Biochemist: The starting design is an 82-residue minibinder against a ribonuclease from a Chitinophagia bacterium.

The target sequence is: MAAAELAYLAGADRIEGTLFGNVVACAVILPEKFNDDIYLQIKDSKKLSFKKRSFLADYIKKNAIAYSIGVVSAQEIDKINILQASIKAMHLALYKVLENTKFNHIIVDGNYFKPIISNDDDIITYECIPKADNTYLNVAAASIVAKDYHDKEILELIENDKDLEKYDLRNNFGYATLKHREAIKMHGIHKLHRKTFATCRNYG

The binder starts as: QARRFRLSSEEFRRMLARNHPEVEQLFLEFFEAHGLDDALDDPKRRRRYYRAFLKYLEAAASGKIPLDFEDLVEIIKRAAKR

Structure prediction before any mutation:
Amino acid sequence: MAAAELAYLAGADRIEGTLFGNVVACAVILPEKFNDDIYLQIKDSKKLSFKKRSFLADYIKKNAIAYSIGVVSAQEIDKINILQASIKAMHLALYKVLENTKFNHIIVDGNYFKPIISNDDDIITYECIPKADNTYLNVAAASIVAKDYHDKEILELIENDKDLEKYDLRNNFGYATLKHREAIKMHGIHKLHRKTFATCRNYG
Amino acid sequence: QARRFRLSSEEFRRMLARNHPEVEQLFLEFFEAHGLDDALDDPKRRRRYYRAFLKYLEAAASGKIPLDFEDLVEIIKRAAKR
Repeated sequence: MAAAELAYLAGADRIEGTLFGNVVACAVILPEKFNDDIYLQIKDSKKLSFKKRSFLADYIKKNAIAYSIGVVSAQEIDKINILQASIKAMHLALYKVLENTKFNHIIVDGNYFKPIISNDDDIITYECIPKADNTYLNVAAASIVAKDYHDKEILELIENDKDLEKYDLRNNFGYATLKHREAIKMHGIHKLHRKTFATCRNYG
Repeated sequence: QARRFRLSSEEFRRMLARNHPEVEQLFLEFFEAHGLDDALDDPKRRRRYYRAFLKYLEAAASGKIPLDFEDLVEIIKRAAKR
């Protein structure tokens, strides 16, 4: 158990399912031991309130060995599709982690990924695990940080662009709720909507 | 060029295991075909590119990753930025 014990395991996840805005991904490396029991709350990211998610995101950022966020715009999503944009966002996050922290394996939420290369020219191995955020703490942490970043970014966009008030984004955070879809039908899409998505395609 | 890399995986494994001169020739032809040949002017960068090329093909031949030439180009370009 000598030199191999220095090899870290990264977890990656993303928020990709909205009609509006960026794909946001996060890559996280967690320590083997935490100084408290707060990490036990990380396992159920989808059911967290905005306030609790923000608290846990801050906890993760303070206690992670490394983390980074990758972002791909709605315009780029329209060019390369959501699958490739999500992989690109995760790659951006993982390559940012690699700038200061080595890892040799990645757990990725989902069914599909593409390899990355280490600074030593080794192909970093990975496993795609559907619903990995239910099983792997690092993936759950990545999901929490990504969702926290995404939702706060939506709120900032609303504060800086009054034209967005008509899409109910304060409540739906870009997801395809009935009110969001009805607003698109009534007012057309915004430039930050994903024009190639079915709900948006005929209104832009 | 894609047809060369779609020869049997046994042929690929044999060429890779021997570090055969044919592998280096495929590397040069791949770079020319994808407009990357100007990146070979620096011997140090050329060695990194060739190493990344070999590492990718080894991973693909062993079944760790699928063989995809667009992915290979992106891997090599990433190695070039270092």

How does it sit?

Structural biologist: Its fifth and sixth helices and the loop between them lie along the target's stretch from Lys114 to Tyr126, which is mostly loop. Nonpolar side chains meet the target's Pro115, Ile116, Ile117 and Ile123, while salt bridges reach its Lys114, Asp121 and Asp122. All the structures and binding effects here are computed, not measured. We compare each variant with the template, the best design so far.

Biochemist: Binder residues Tyr56 and Ala59, in helix 5, both touch target Ile123. After Y56F and A59R, does binding go down?

Structural biologist: Yes, it is predicted to drop, and the variant has no reliable placement on the target. A long, charged arginine may suit that nonpolar spot poorly, but the loss of the tyrosine hydroxyl could matter too.

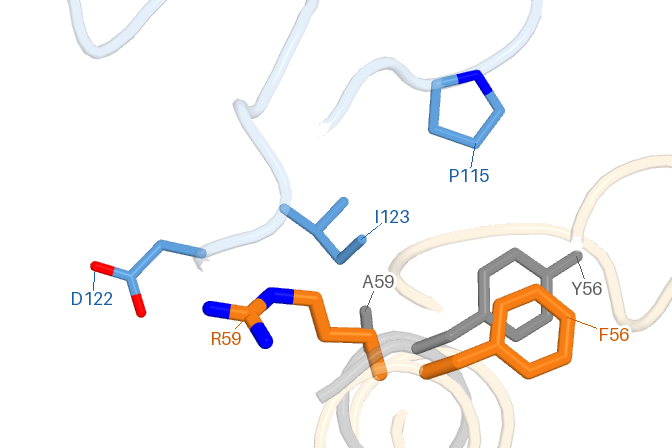
Y56F and A59R laid onto the earlier pose near target Pro115, Asp122 and Ile123, with old side chains gray, new ones orange and target residues blue. In every panel, a dashed line is a polar contact in that particular model; some don't hold up in repeat predictions, and the text doesn't count them.

Biochemist: Arg78, in helix 6, rests against target Tyr95 and Ile117. The terminal Arg82 hydrogen-bonds to the backbone of target Ser118 and Asn119 and pairs with Asp121. Should I worry about R78P with R82K?

Structural biologist: Yes, binding is predicted to worsen, again with an uncertain pose. Proline probably disrupts the helix, and lysine keeps the charge but lacks arginine's spread of hydrogen-bond donors.

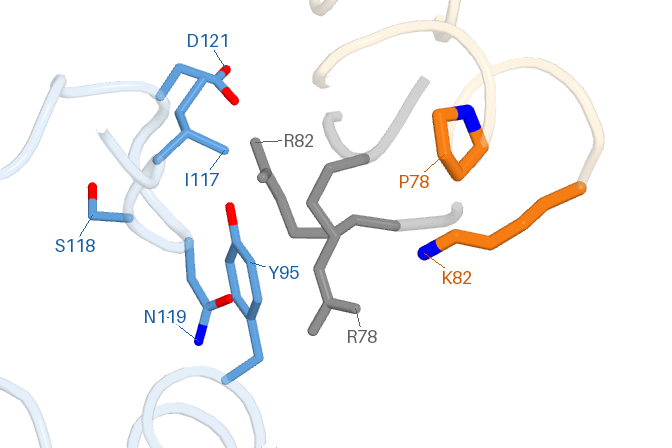
R78P and R82K laid onto the earlier pose near target Tyr95, Ile117, Ser118, Asn119 and Asp121.

Biochemist: In helix 6, Ile75 contacts target Ile116, Ile117 and Ile123, while Ala79 grazes Asp121. Is I75L with A79V likely to strengthen binding?

Structural biologist: Yes, the prediction improves, and this becomes the template. Leu75 lies against target Pro115, Ile116 and Ile117, and Val79 just reaches Ile117. Binder Ile65 picks up target Thr125, although Asp71 loses its salt bridge to target Lys114. The pair may fit the nonpolar surface better, but I can't divide the credit.

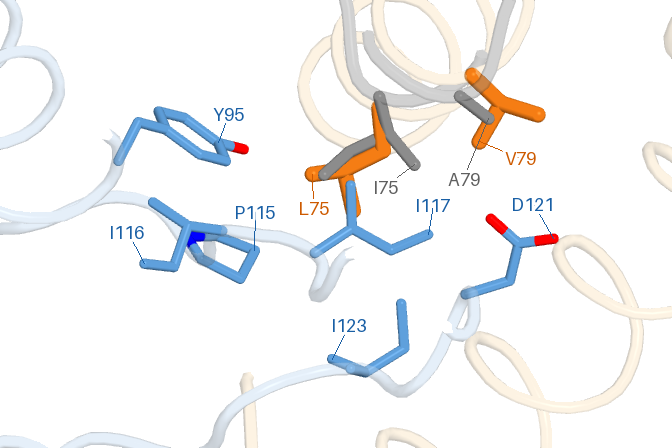
I75L and A79V with target Pro115, Ile116, Ile117, Asp121 and Ile123.

Biochemist: Lys64, in the connecting loop, touches target Thr125, and Arg78 still meets Tyr95 and Ile117. Can K64E with R78M out-bind the template?

Structural biologist: No, it falls far short in the prediction, with no trustworthy pose. Both mutations remove positive charge, which may be costly near a target loop rich in aspartate.

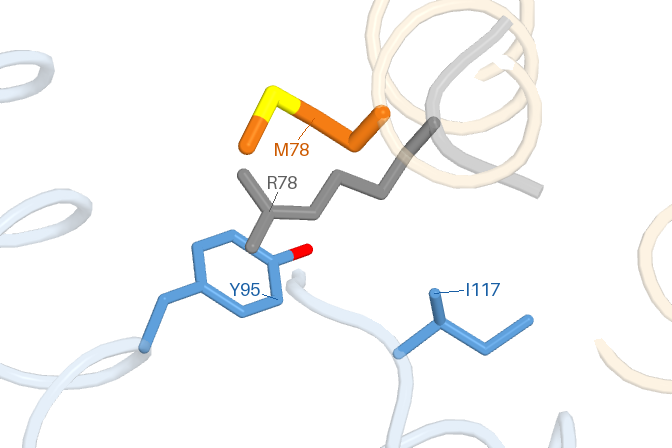
R78M beside target Tyr95 and Ile117.

Biochemist: Ala52, in helix 5, only brushes target Ile117 and Asp121. Would A52V help or hurt?

Structural biologist: It should help a great deal, and it is carried forward. Val52 settles against both residues, and binder Val79 now sits properly against Ile117 as well. As a lone mutation it earns the credit, probably because its extra methyl groups fill space that alanine leaves empty.

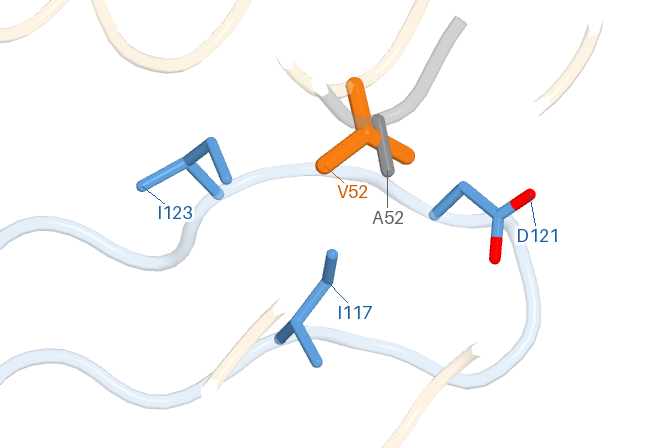
A52V with target Ile117, Asp121 and Ile123.

Biochemist: Tyr56 leans on target Ile123. Arg82 now hydrogen-bonds to the backbone of target Ile117 and Ser118 and still pairs with Asp121. How does Y56M with R82H stack up against the template?

Structural biologist: Behind it in predicted binding. Met56 merely skims target Pro115 and Ile123, and His82 makes no lasting contact. Histidine, shorter and mostly neutral, seems unable to stand in for arginine, though the looser fit at 56 may contribute.

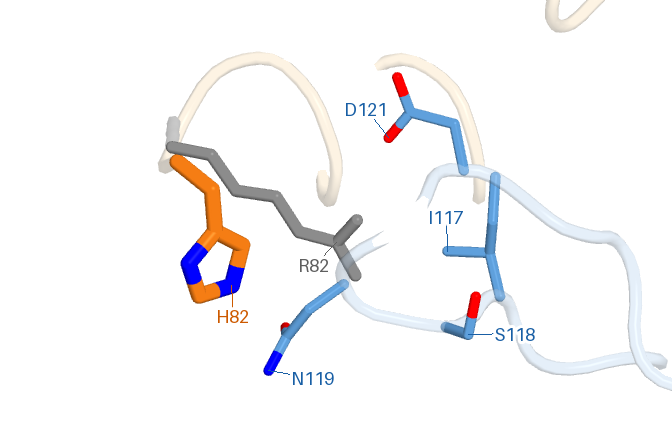
R82H with target Ile117, Ser118, Asn119 and Asp121.

Biochemist: Take those same two residues, plus Pro66, a loop residue against target Tyr126. After Y56L, P66L and R82N, does binding fall?

Structural biologist: Yes, the predicted fall is large. Leu56 keeps target Ile123, and Leu66 reaches Tyr112 and makes a backbone hydrogen bond to Tyr126, but Asn82 only grazes Asn119. Despite some gains elsewhere, binder Val52 loses target Ile117, and binder Arg48 loses Asp121. Giving up arginine's polar network plausibly outweighs the new contacts, and removing proline may loosen the loop.

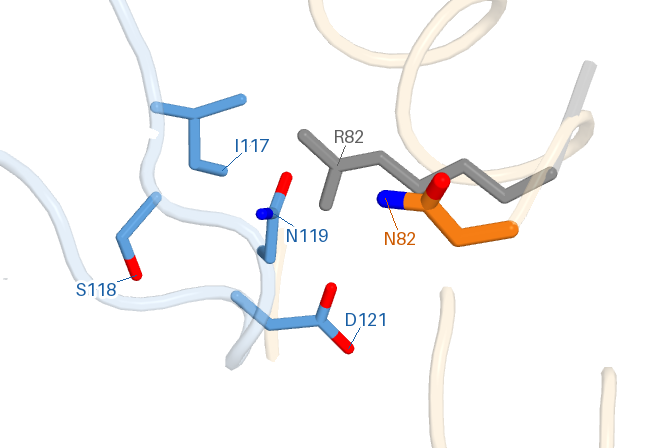
R82N with target Ile117, Ser118, Asn119 and Asp121.

Biochemist: Arg14, in helix 2, has no regular contact with the target. Might R14A wreck binding?

Structural biologist: No, it seems to leave predicted binding alone. Alanine makes no contact either, as expected away from the interface. The template stays.

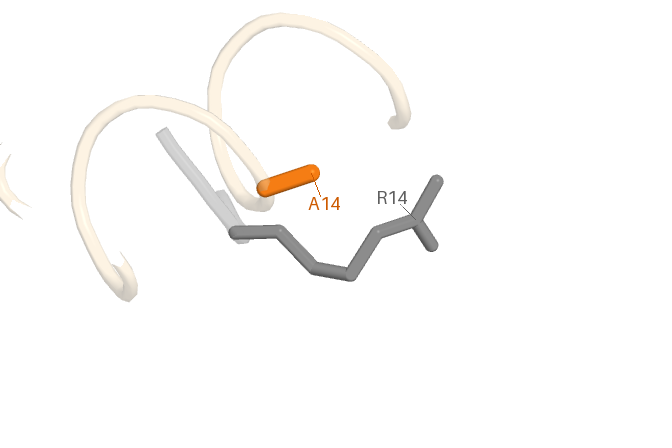
R14A, with no target residue close enough to draw.

Biochemist: Ile65, in the loop, touches target Thr125 and Tyr126, while Leu72, in helix 6, stays off the target. Is I65L with L72A likely to strengthen binding?

Structural biologist: No, it probably weakens it. Leu65 makes only glancing contact with target Pro115, Ile123, Thr125 and Tyr126, and Ala72 makes none. Binder Arg82 gains a hydrogen bond to target Asn119, but Arg48 loses Asp121. Shrinking Leu72 might remove support within the binder, so I wouldn't single out Leu65.

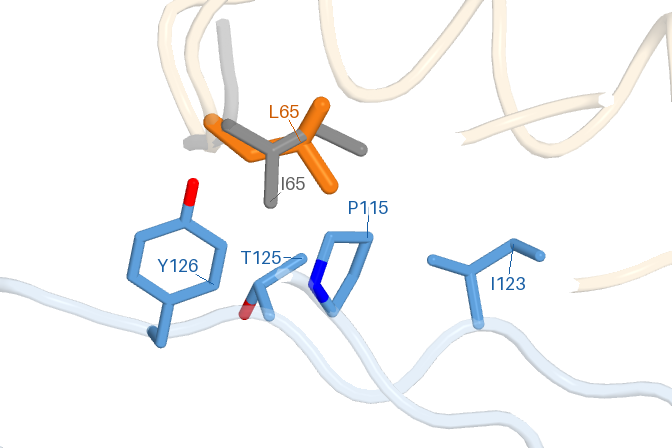
I65L with target Pro115, Ile123, Thr125 and Tyr126.

Biochemist: Glu74, in helix 6, forms a salt bridge with target Lys114. Can E74L beat the template?

Structural biologist: No, the prediction is about a tie, so it isn't kept. Leu74 hardly reaches the lysine. That salt bridge apparently adds little, perhaps because water competes for both charges.

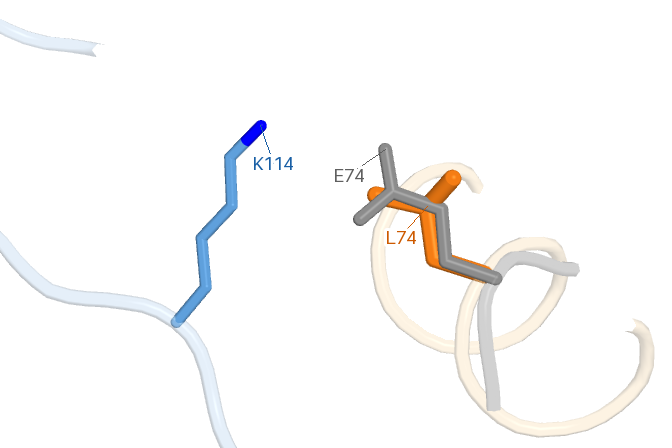
E74L beside target Lys114.

Biochemist: Leu7 is in a loop clear of the target, Tyr56 meets target Ile123, and Arg78 lies against Tyr95. Would L7R, Y56F and R78H together help or hurt?

Structural biologist: Neither, really, by the prediction, and the template stands. Arg7 stays clear, Phe56 touches Ile123 more lightly, and His78 keeps Tyr95, while binder Ile65 gains target Pro115. So neither the hydroxyl at 56 nor arginine at 78 looks essential. That shifts suspicion for the earlier losses toward A59R and K64E, without proving it.

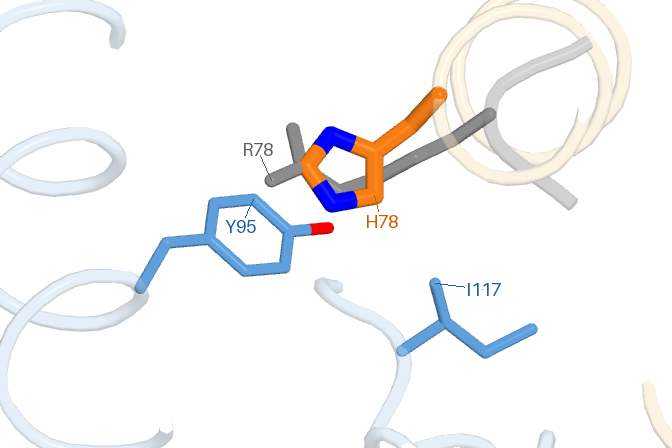
R78H with target Tyr95 and Ile117.

Biochemist: Ile65 rests on target Thr125 and Tyr126, and Asp71, in helix 6, on Lys114 and Pro115. How does I65Q with D71M compare?

Structural biologist: Far behind in predicted binding. Gln65 touches target Pro115 and Tyr126, and Met71 adds His91 to its old partners, but binder Tyr56 loses Ile123 and Lys64 loses Thr125. A polar amide may sit badly on this nonpolar patch, and methionine gives up the negative charge beside Lys114.

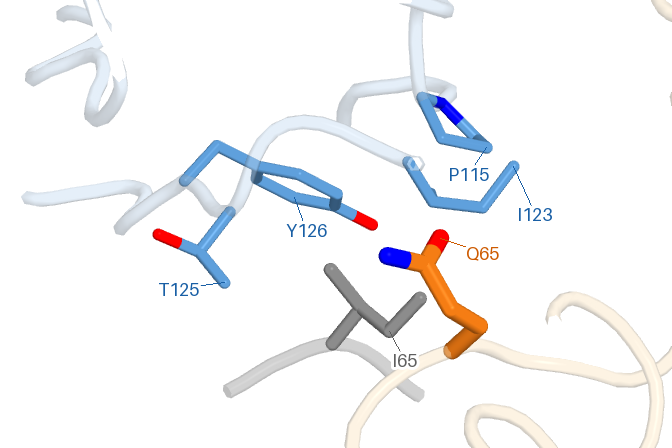
I65Q with target Pro115, Ile123, Thr125 and Tyr126.

Biochemist: Ala59 now has no stable contact, Lys64 touches target Thr125, and Val79 meets Ile117 and Asp121. After A59E, K64E and V79L, does binding go down?

Structural biologist: Yes, sharply, according to the prediction. Glu59 presses against target Ile123, Glu64 just brushes Thr125 and Tyr126, and Leu79 keeps Ile117 but loses Asp121. A carboxylate against isoleucine is probably costly, and added negative charge may repel the target's acidic loop. Both variants carrying K64E fare very poorly, though neither isolates it.

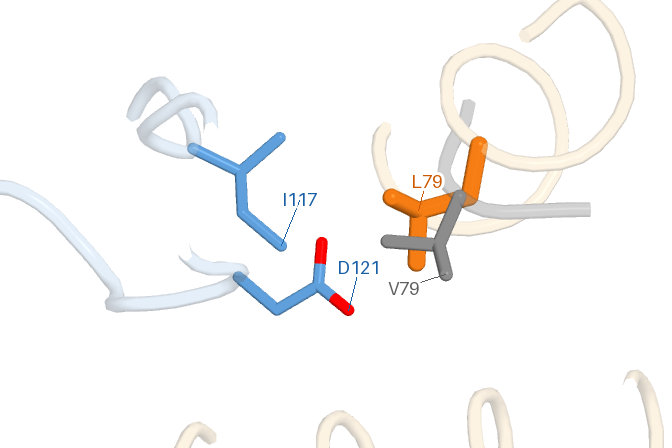
V79L with target Ile117 and Asp121.

Biochemist: Leu75 covers target Pro115, Ile116 and Ile117, and Arg82 holds the target backbone and Asp121. Is L75M with R82S cause for concern?

Structural biologist: Yes, binding is expected to worsen. Met75 keeps those partners and adds target Ile123, but Ser82 lets go of the target. Binder Asp71 trades its Pro115 contact for a salt bridge to Lys114. The lost arginine is the likelier cause, since every variant replacing it falls behind, albeit always alongside other mutations.

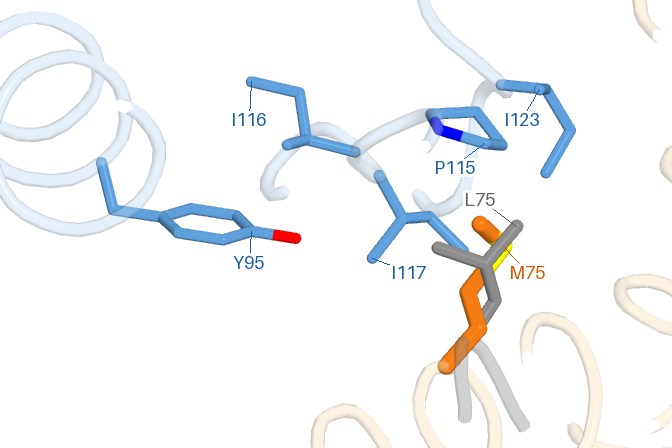
L75M with target Pro115, Ile116, Ile117 and Ile123.

Biochemist: Ala33, in helix 3, is off the interface. Lys55, in helix 5, hydrogen-bonds to the backbone of target Asp121 and pairs with Asp122, and Ile65 touches Thr125 and Tyr126. Are A33E, K55R and I65L likely to strengthen binding?

Structural biologist: No, they are probably neutral together, and aren't kept. Arg55 retains lysine's interactions and adds a hydrogen bond to the backbone of target Asp120, while binder Arg51 gains a salt bridge to Asp121. Glu33 stays away, and Leu65 again makes only light contacts. The contacts don't explain why those polar gains bring no advantage.

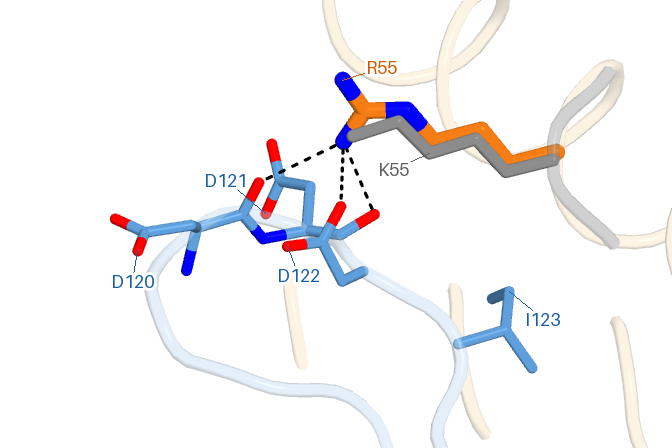
K55R with target Asp120, Asp121, Asp122 and Ile123.

Biochemist: Leu28, in helix 3, and Ala59 both lack firm target contacts, while Ile65 sits on target Thr125 and Tyr126. Can L28E, A59L and I65L out-bind the template?

Structural biologist: Yes, they are predicted to, and this becomes the template. Leu59 reaches target Ile123 and Thr125, and Leu65 now nestles against Pro115, Thr125 and Tyr126. Binder Leu75 gains Ile123, Lys64 loses Thr125, and Glu28 makes no contact. Since earlier variants with I65L show no gain, Leu59 may be completing a nonpolar cluster, though no variant tests it alone.

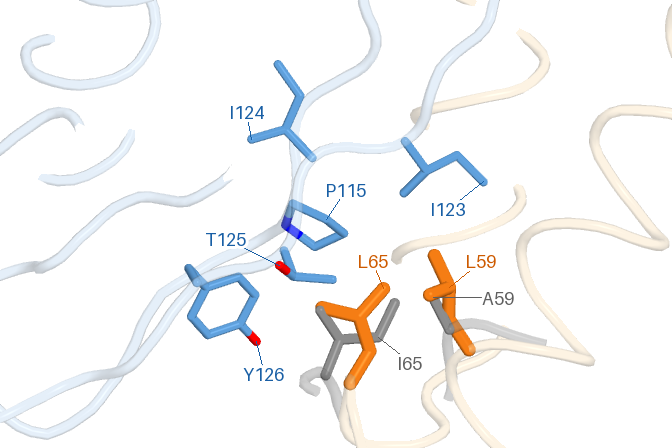
A59L and I65L with target Pro115, Ile123, Ile124, Thr125 and Tyr126.

Biochemist: Which design is best overall?

Structural biologist: That last one, carrying L28E, A52V, A59L, I65L, I75L and A79V. Its predicted binding is far better than the starting design's, and its interface is modelled with confidence.

Its sequence is: QARRFRLSSEEFRRMLARNHPEVEQLFEEFFEAHGLDDALDDPKRRRRYYRVFLKYLELAASGKLPLDFEDLVELIKRVAKR

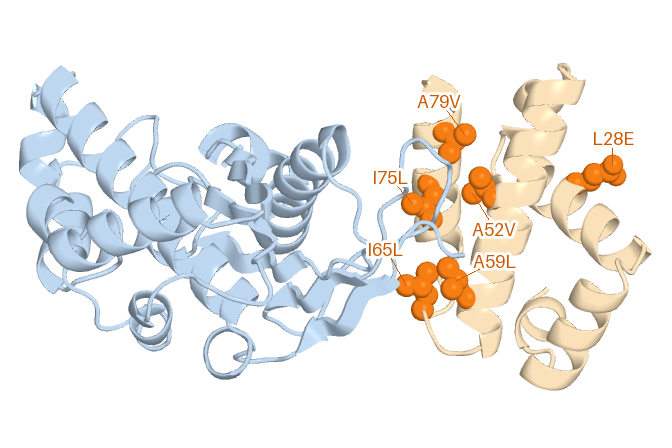
The final complex, with the target pale blue, the binder pale orange and side chains that differ from the start as orange spheres.

Biochemist: So what does this target want from a binder?

Structural biologist: The predictions favor nonpolar side chains along its loop. Valine at binder position 52, against target Ile117, has the clearest support. Val79 and Leu75 join it there, while leucines at 59 and 65 and an aromatic ring at 56 cover the region of target Pro115, Ile123, Thr125 and Tyr126.

The target's acidic turn favors positive partners: Arg82 for its backbone and Asp121, lysine or arginine at 55 for Asp122, and Arg48 beside Asp121. Position 78 appears to accept arginine or histidine against target Tyr95, and the salt bridge from 74 seems dispensable.

The predictions argue against replacing Arg82, placing charge at 59, glutamate at 64 or glutamine at 65, and putting proline in helix 6. Those warnings come from combined mutations, so each is an inference.